Mutations in a nanobody directed at the toxin RelE

The target was the bacterial addiction module toxin RelE: MNRNISISKSADRFLSRVPRKHAAQIAKKIVALLEDPRPEDSISMKGSVFFRVDSGEYRIVYRFDNSTVFVSVIGKRNDGDVYRKAKRVE

The starting binder was a 125-residue nanobody: QVQLVESGGGVVQPGRSLRLSCAASGSYVFILVMGWYRQAPGKQRELVASIDAITGSTNYADSVKGRFTISRDNSKNTMYLQMNSLKPEDTAVYYCYAVLVARAPDGYSHRYDYWGQGTQVTVSS

Computed backbone of the complex, before any changes:
């Protein structure tokens, strides 16, 4: 049974600004989280409820429960600002 | 506001072809699934064909396999159903269907199902 998806305003805005090909790659990674929210490349972010996965040069910060994956922030990998933005969305 | 608009229906003789189109318009984040359902008078709506918008994987009802082909034009957010070797039992209203992630009034984006208005396909001598 697939989980529902919730995309923050921040993540939605980021997706609208990247090249279409990159947005499709990010979307593919997000959809995979609906079936398995803890893939092997998922990392728990210490001191928070968030996890992260990467899609190429991009990082997806999310949390989940039994029914829903919540995408909080999408940003460039190695951008420290991604983590700070995730805490504000929390 | 998201809208699905079908076109391409009509009246044709058995053995002929039609091509249905469905365009998704409005504000959405991305498309997860697109497909076609059909409903003949007095019958339940049934899946005809679907395509996973992320992987490109397709699914077809047994009654249309080998005759119908679903495809997408990613650049136009348009889906097509090529219907060959049409039979009288294909007569129905055909509905475009999509699962999208779209912005809700609460300011978040969520997963939603959308339906088109339908286009009539009639296969008759």
């Amino acid at each position: 049974m697939n989980r529902n998806i919730s995309i923050s305003k921040s993540a939605d805005r980021f997706l609208s600004r990247v090249p279409r090909k990159h947005a499709a790659q990010i979307a593919k990674k997000i959809v995979a989280l609906l079936e398995d929210p803890r893939p092997e490349d998922s990392i728990s972010m210490k001191g928070s409820v968030f996890f992260r996965v990467d899609s190429g040069e991009y990082r997806i910060v999310y949390r989940f429960d039994n029914s829903t994956v919540f995408v909080s922030v999408i940003g460039k990998r190695n951008d420290g600002d991604v983590y700070r933005k995730a805490k504000r969305v929390e | 506001q998201v809208q699905l608009v079908e076109s391409g229906g009509g009246v044709v003789q058995p053995g002929r072809s039609l091509r249905l189109s469905c365009a998704a318009s409005g504000s959405y984040v991305f498309i997860l699934v697109m497909g076609w359902y059909r409903q003949a008078p007095g019958k339940q709506r049934e899946l005809v064909a679907s395509i996973d918008a992320i992987t490109g994987s397709t699914n077809y009802a047994d009654s249309v396999k080998g005759r119908f082909t679903i495809s997408r034009d990613n650049s136009k957010n348009t889906m097509y159903l090529q219907m060959n070797s049409l039979k009288p039992e294909d007569t129905a209203v055909y509905y475009c269907y999509a699962v999208l992630v779209a912005r809700a009034p609460d300011g978040y984006s969520h997963r939603y199902d959308y339906w088109g208005q339908g286009t009539q396909v009639t296969v008759s001598s």

The site comprised a target strand running from Asn4 to Ile7, the flanking Arg3 and Ser8, and helical residues including Asp12, Leu15, Ala27, Lys28, Val31 and Leu34. The starting binder's CDR3 lay along the strand, with Ser109 hydrogen-bonded backbone to backbone with target Ile7 and Arg103 forming a salt bridge with target Asp12. Phe30 in CDR1 rested on target Ala27, and Ile54 in CDR2 on target Lys28. Numbering is sequential along each chain, not an antibody scheme.

All structures and binding outcomes here were computed, and none was measured. Each design was built from and compared with the reference, the best design up to that point.

The first design, I54L with R111K, ranked better and became the reference. Ile54 had touched only target Lys28, whereas leucine, which branches farther from the backbone, also reached Ala27 and Val31. Lys111 settled against target Asn4, which the arginine had only grazed. Binder Phe30 and Val101 gained contact with target Ile7, although Ser109 lost its packing there. Broader nonpolar contact may explain the gain, but neither mutation was tested alone.

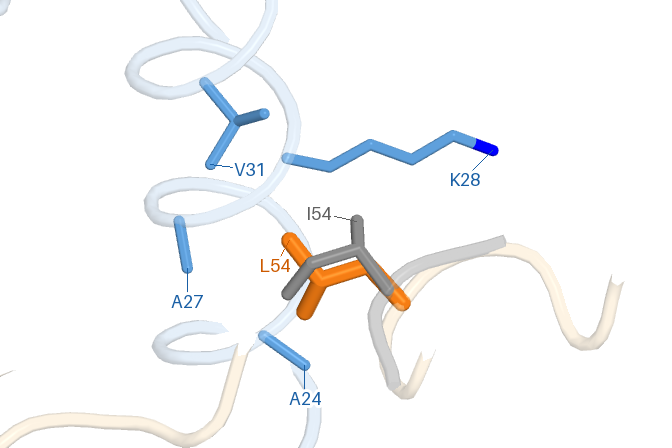
I54L near target Ala27, Lys28 and Val31, with the old side chain gray, the new one orange and target residues blue. These views use one predicted model apiece and draw its polar contacts as dashes; a bond that most other predictions lack is treated as absent in the text.

F30Y with H110S ranked far worse. Binder Phe30 had lain against target Ile7 and Ala27, and His110 against target Ser6, but the new design could not be placed with confidence. Tyrosine may have put a hydroxyl on a nonpolar surface, while serine offered less to cover the strand.

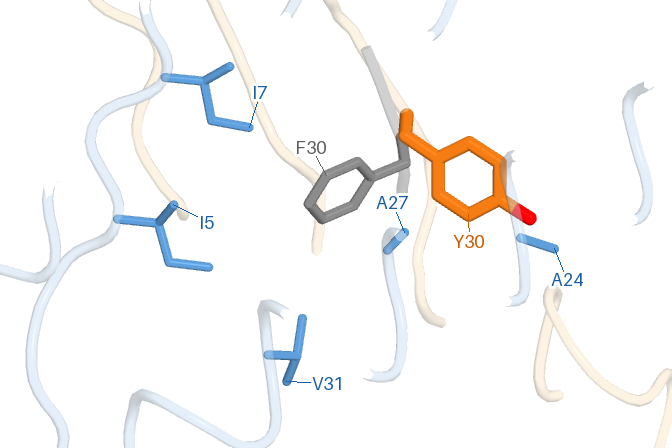
F30Y near target Ile7, Ala27 and Val31.

Pairing F30Y with V101M also ranked far worse, again without a reliable pose. Both original residues had touched target Ile7, and larger replacements may have crowded it. The repeated result cast suspicion on Tyr30 without isolating it.

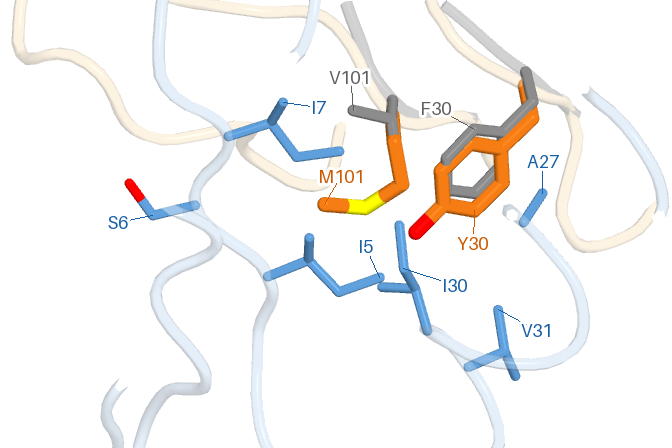
F30Y and V101M laid onto the earlier design's pose, near target Ile5, Ile7 and Ala27.

R103T with S109F ranked far worse and yielded no dependable model of the complex. Binder Arg103 had supplied a salt bridge to target Asp12, and Ser109 a hydrogen bond to it. Threonine has no charge and phenylalanine no hydroxyl, so the carboxylate probably lost these partners.

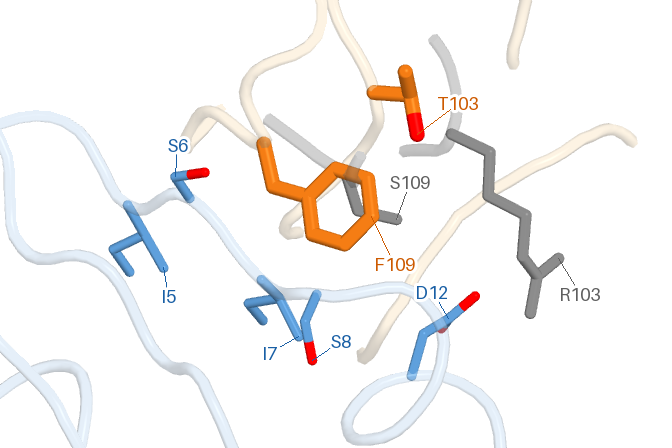
S109F and R103T near target Ile7 and Asp12.

The design carrying G107N and Y108S ranked far worse. Asn107 met target Lys9, which the glycine had scarcely reached, but Ser108 lost the tyrosine's contact with target Ser8, and binder His110 left target Ser6. Losing the ring, or the backbone freedom of glycine, may have loosened CDR3 along the strand.

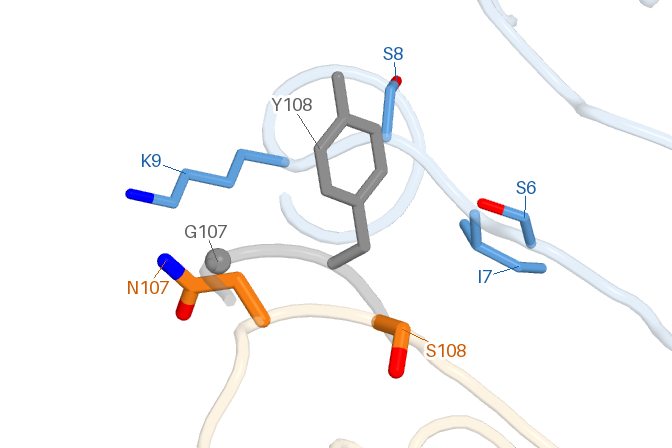
Y108S and G107N near target Ser6, Ser8 and Lys9.

V29T with L32I ranked far better and was carried forward. Binder Val29 had only brushed target Asp12 and Leu15, whereas Thr29 lay against Asp12 and hydrogen-bonded to it. Threonine resembles valine in shape but offers a hydroxyl, a plausible advantage beside a carboxylate. Ile32 kept the leucine's contact with target Val31. Binder Phe30 also reached Val31 and Thr55 met target Lys28, while Val101 left target Ile7.

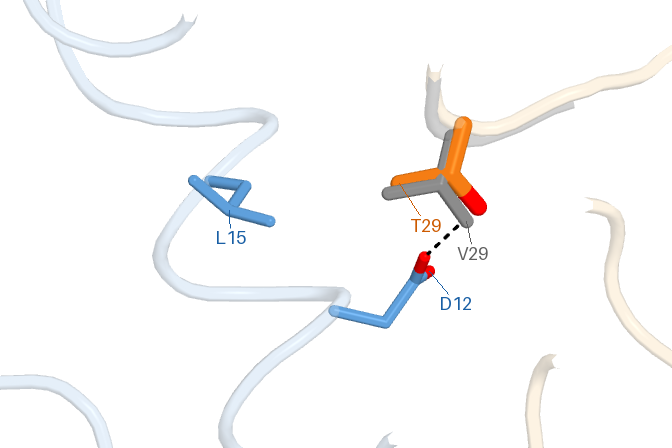
V29T near target Asp12 and Leu15.

S109T with H110W ranked far worse. Thr109 retained the backbone pairing with target Ile7 but not the serine's hydrogen bond to Asp12. Trp110 touched target Asn4, giving up the histidine's contact with Ser6 and its hydrogen bond to the Ile5 backbone. Binder Tyr108 also lost target Ser8, suggesting that the added bulk disturbed the loop's fit.

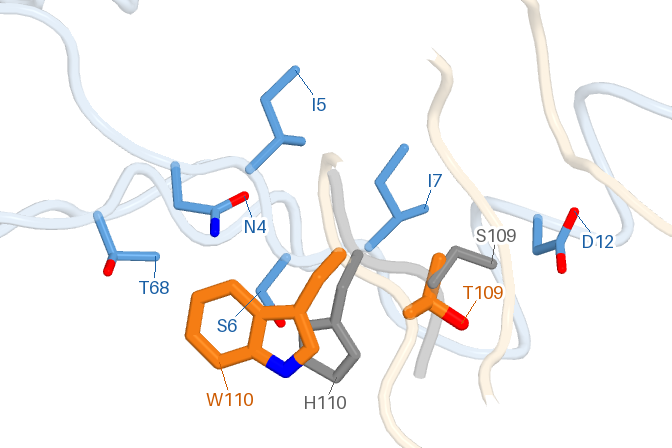
S109T and H110W near target Asn4, Ser6, Ile7 and Asp12.

H110Y with Y112K ranked better, giving a new reference. Tyr110 stayed on target Ser6 without the histidine's hydrogen bond, and binder position 112 made no consistent target contact before or after. Binder Lys111 gained a backbone hydrogen bond with target Asn4, Val101 returned to target Ile7, and Arg103 packed against target Asp12. Binder Ser109 lost its bond to Asp12, and Phe30 left target Val31. The gain may have come from neighboring residues settling, since the mutated residues' own contacts did not explain it.

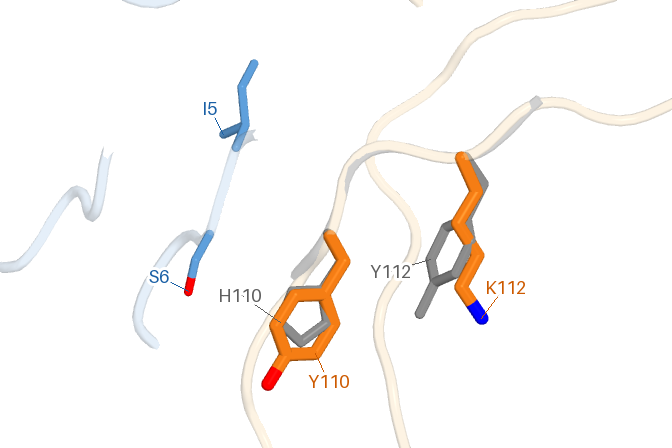
H110Y and Y112K with target Ile5 and Ser6.

Restoring two starting residues through I32L and K111R ranked far worse. Leu32 hardly reached target Val31, against which the isoleucine had packed. Lys111 had lain across target Asn4, Ile5 and Leu34, with backbone hydrogen bonds to Asn4 and Ile5. Arginine kept only the Ile5 packing and bonded instead to the backbone of target Arg3. A shared positive charge evidently did not ensure the same fit.

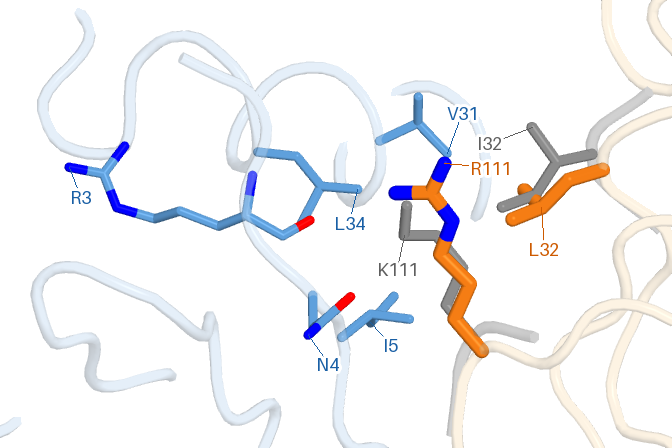
K111R and I32L near target Arg3, Asn4, Ile5, Val31 and Leu34.

I32P with K111N ranked far worse, and its pose was uncertain. Proline restricts the backbone and could have distorted CDR1 at target Val31. Asparagine lacks the long aliphatic stem with which lysine could reach target Leu34.

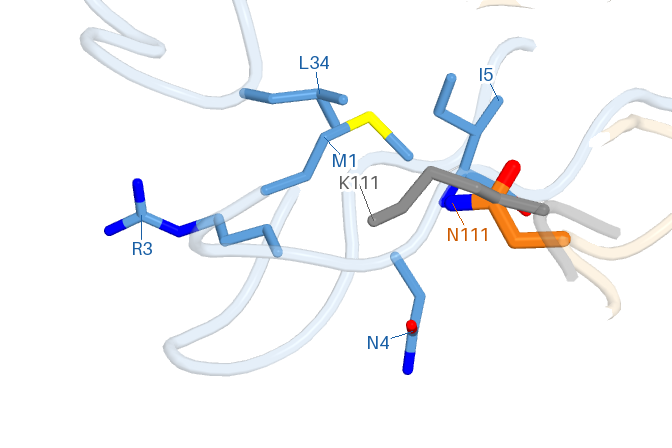
K111N near target Asn4, Ile5 and Leu34.

T55D with K111D ranked worse. Binder Asp55 kept the threonine's contact with target Lys28 and added a salt bridge. The short Asp111 still paired with the target Ile5 backbone but lost Leu34 and the backbone bond with Asn4, and binder Phe30 left target Ile7. Any benefit from the salt bridge, often modest at an exposed lysine, was apparently outweighed.

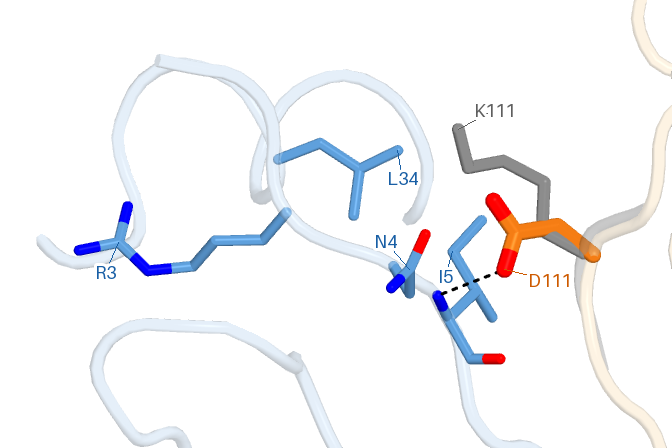
K111D near target Asn4, Ile5 and Leu34.

The combination of F30M and V101L ranked far worse. Binder Phe30 had spanned target Ile7, Leu15 and Ala27, whereas methionine touched Ala23 and Ala27. Leu101 added target Ile5 to its Ile7 contact, but Lys111 lost its packing against target Asn4. A flexible chain probably covered the nonpolar patch between strand and helices less well than the ring.

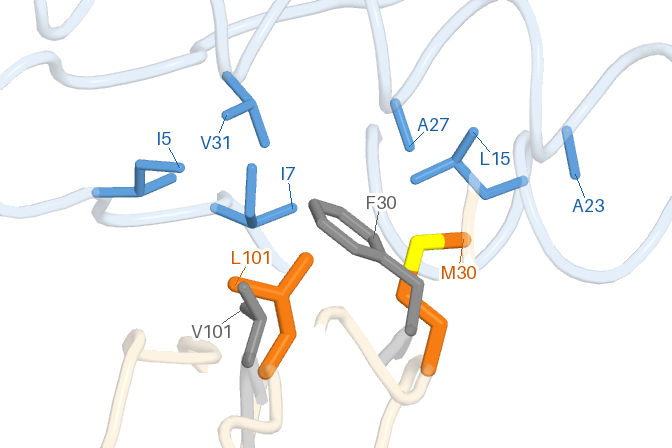
F30M and V101L near target Ile5, Ile7, Leu15, Ala23 and Ala27.

T29V with K111R ranked worse. Val29 still touched target Asp12, but its side chain could not hydrogen-bond to it. Arg111 kept the backbone bonds with target Asn4 and Ile5 this time, yet again lost the packing against Asn4 and Leu34. The result was consistent with roles for both the Thr29 hydroxyl and the Lys111 side chain, without separating them.

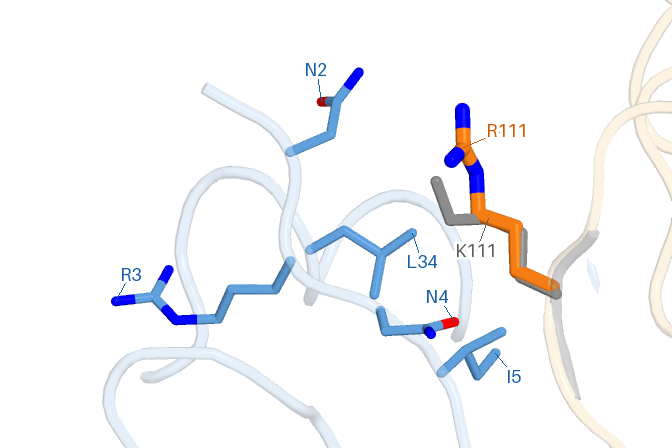
K111R near target Asn4, Ile5 and Leu34.

F30W with R103Y ranked far worse and produced no trustworthy pose. Tyrosine could not replace the arginine's salt bridge with target Asp12, and tryptophan changed the shape of the ring facing target Ile7, Leu15 and Ala27. Either could have been responsible.

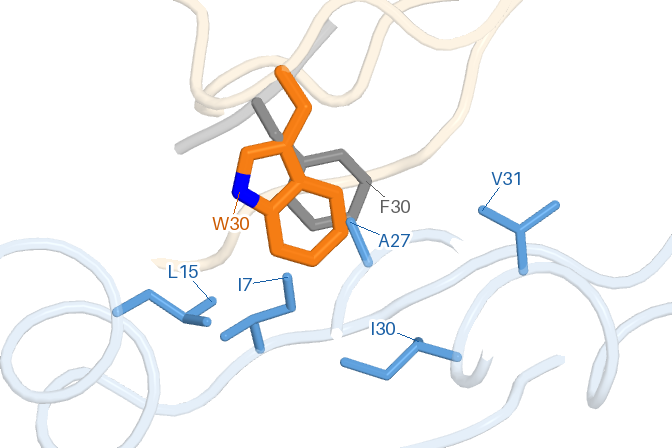
F30W near target Ile7, Leu15 and Ala27.

With T29H as its partner, F30W again ranked far worse. His29 preserved the hydrogen bond to target Asp12, and Trp30 kept the phenylalanine's contacts while adding target Ile30. However, binder Thr55, Val101 and Arg103 lost their packing against target Lys28, Ile7 and Asp12, respectively. The larger CDR1 residues may have held the other loops away.

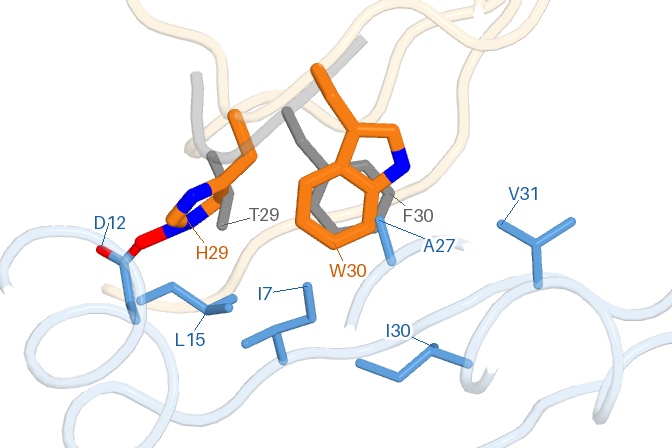
F30W and T29H near target Ile7, Asp12, Leu15, Ala27 and Ile30.

L54I with Y110W ranked far worse. The binder shifted, and Trp110 left the tyrosine's place at target Ser6 for the nonpolar patch of Ile5, Ile7, Leu15, Ala27 and Ile30. Binder Ile54 kept target Lys28 but traded Ala27 for Ala24 and Gln25. Binder Phe30 lost target Ile7, and Thr29 lost target Asp12. The tryptophan appeared to compete for the surface Phe30 had occupied.

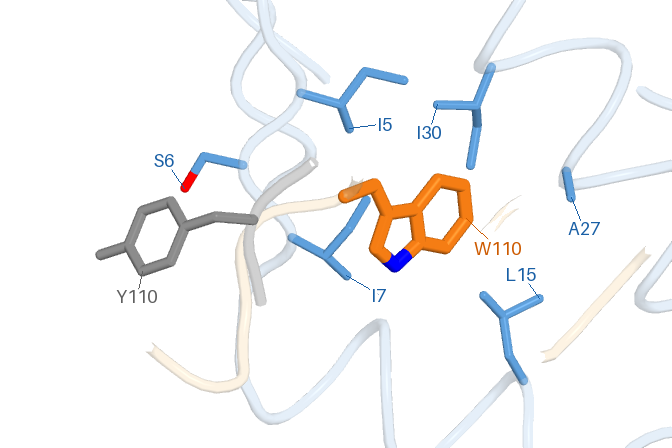
Y110W near target Ile5, Ser6, Ile7, Leu15 and Ala27.

L54Y with K111W ranked far worse as well. In a shifted pose, Trp111 entered the same target patch, keeping the backbone pairing with Ile5 but leaving Asn4 and Leu34. Binder Tyr54 moved off target Lys28 toward Ala23 and Ala24 and made a backbone hydrogen bond with Arg20. Binder Thr29 and Phe30 again lost target Asp12 and Ile7, respectively, and the extensive new packing did not seem to compensate.

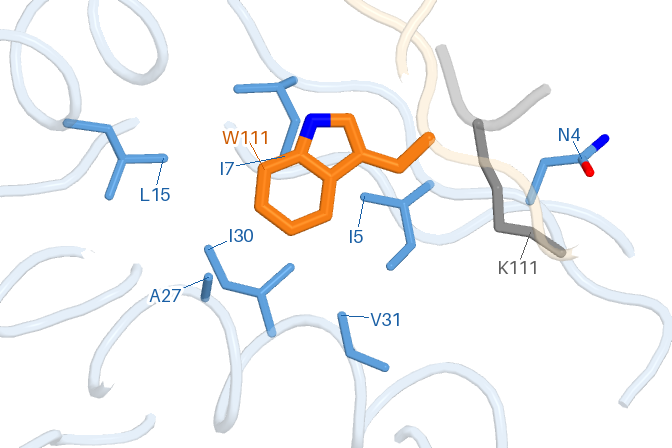
K111W near target Ile5, Ile7, Leu15, Ala27 and Val31.

T29Y with G107S ranked far worse. Tyr29 touched target Ile7 and Asp12 without the threonine's hydrogen bond, while Ser107, like the glycine, made only marginal contact. The pose moved, separating binder Thr55, Val101 and Tyr108 from target Lys28, Ile7 and Ser8, respectively. The tyrosine may have been too long to present its hydroxyl to Asp12, although replacing the glycine could also have altered CDR3.

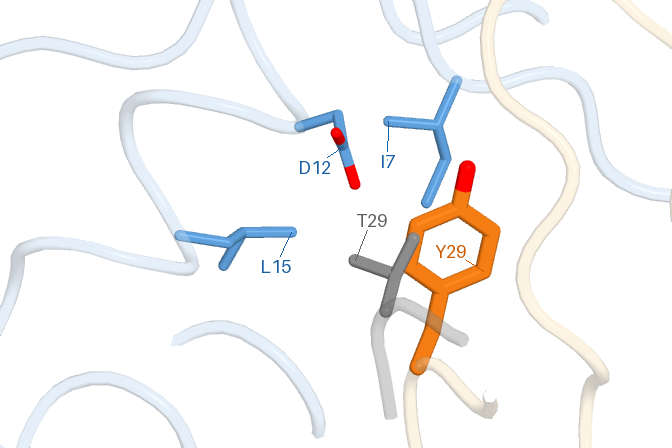
T29Y near target Ile7, Asp12 and Leu15.

The best design overall carried V29T, L32I, I54L, H110Y, R111K and Y112K. It ranked far better than the start and had a confidently predicted interface. Its sequence was: QVQLVESGGGVVQPGRSLRLSCAASGSYTFIIVMGWYRQAPGKQRELVASIDALTGSTNYADSVKGRFTISRDNSKNTMYLQMNSLKPEDTAVYYCYAVLVARAPDGYSYKKDYWGQGTQVTVSS

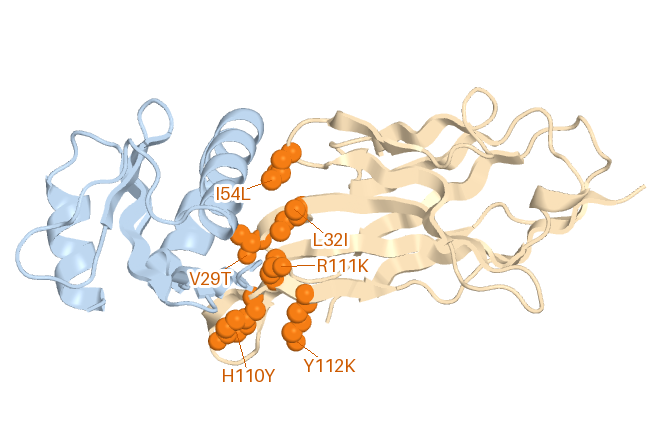
The final complex, with the target pale blue, the binder pale orange and side chains that differ from the start as orange spheres.

Because mutations always came in pairs, the preferences at single positions remained inferences. The predictions favored a CDR3 paired with the target strand through the backbones of Ser109 and Lys111, with Tyr108 over target Ser8, Tyr110 over target Ser6, and the long Lys111 side chain reaching target Asn4, Ile5 and Leu34. At target Asp12 they favored a small hydrogen-bond donor, Thr29, together with the positive charge of Arg103. The nonpolar face was best matched by binder Phe30 on target Ile7, Leu15 and Ala27, supported by Val101 at target Ile7, Ile32 at target Val31, and Leu54 and Thr55 at target Lys28.

The predictions argued against replacing binder Phe30, Arg103 or Lys111, altering Gly107 to Ser109 in CDR3, or placing large rings at binder positions 29 and 54 or tryptophan at 110 and 111. They favored moderately sized side chains that held the strand, Asp12 and the nonpolar face together over bulky ones that gained contact in one place and lost it elsewhere.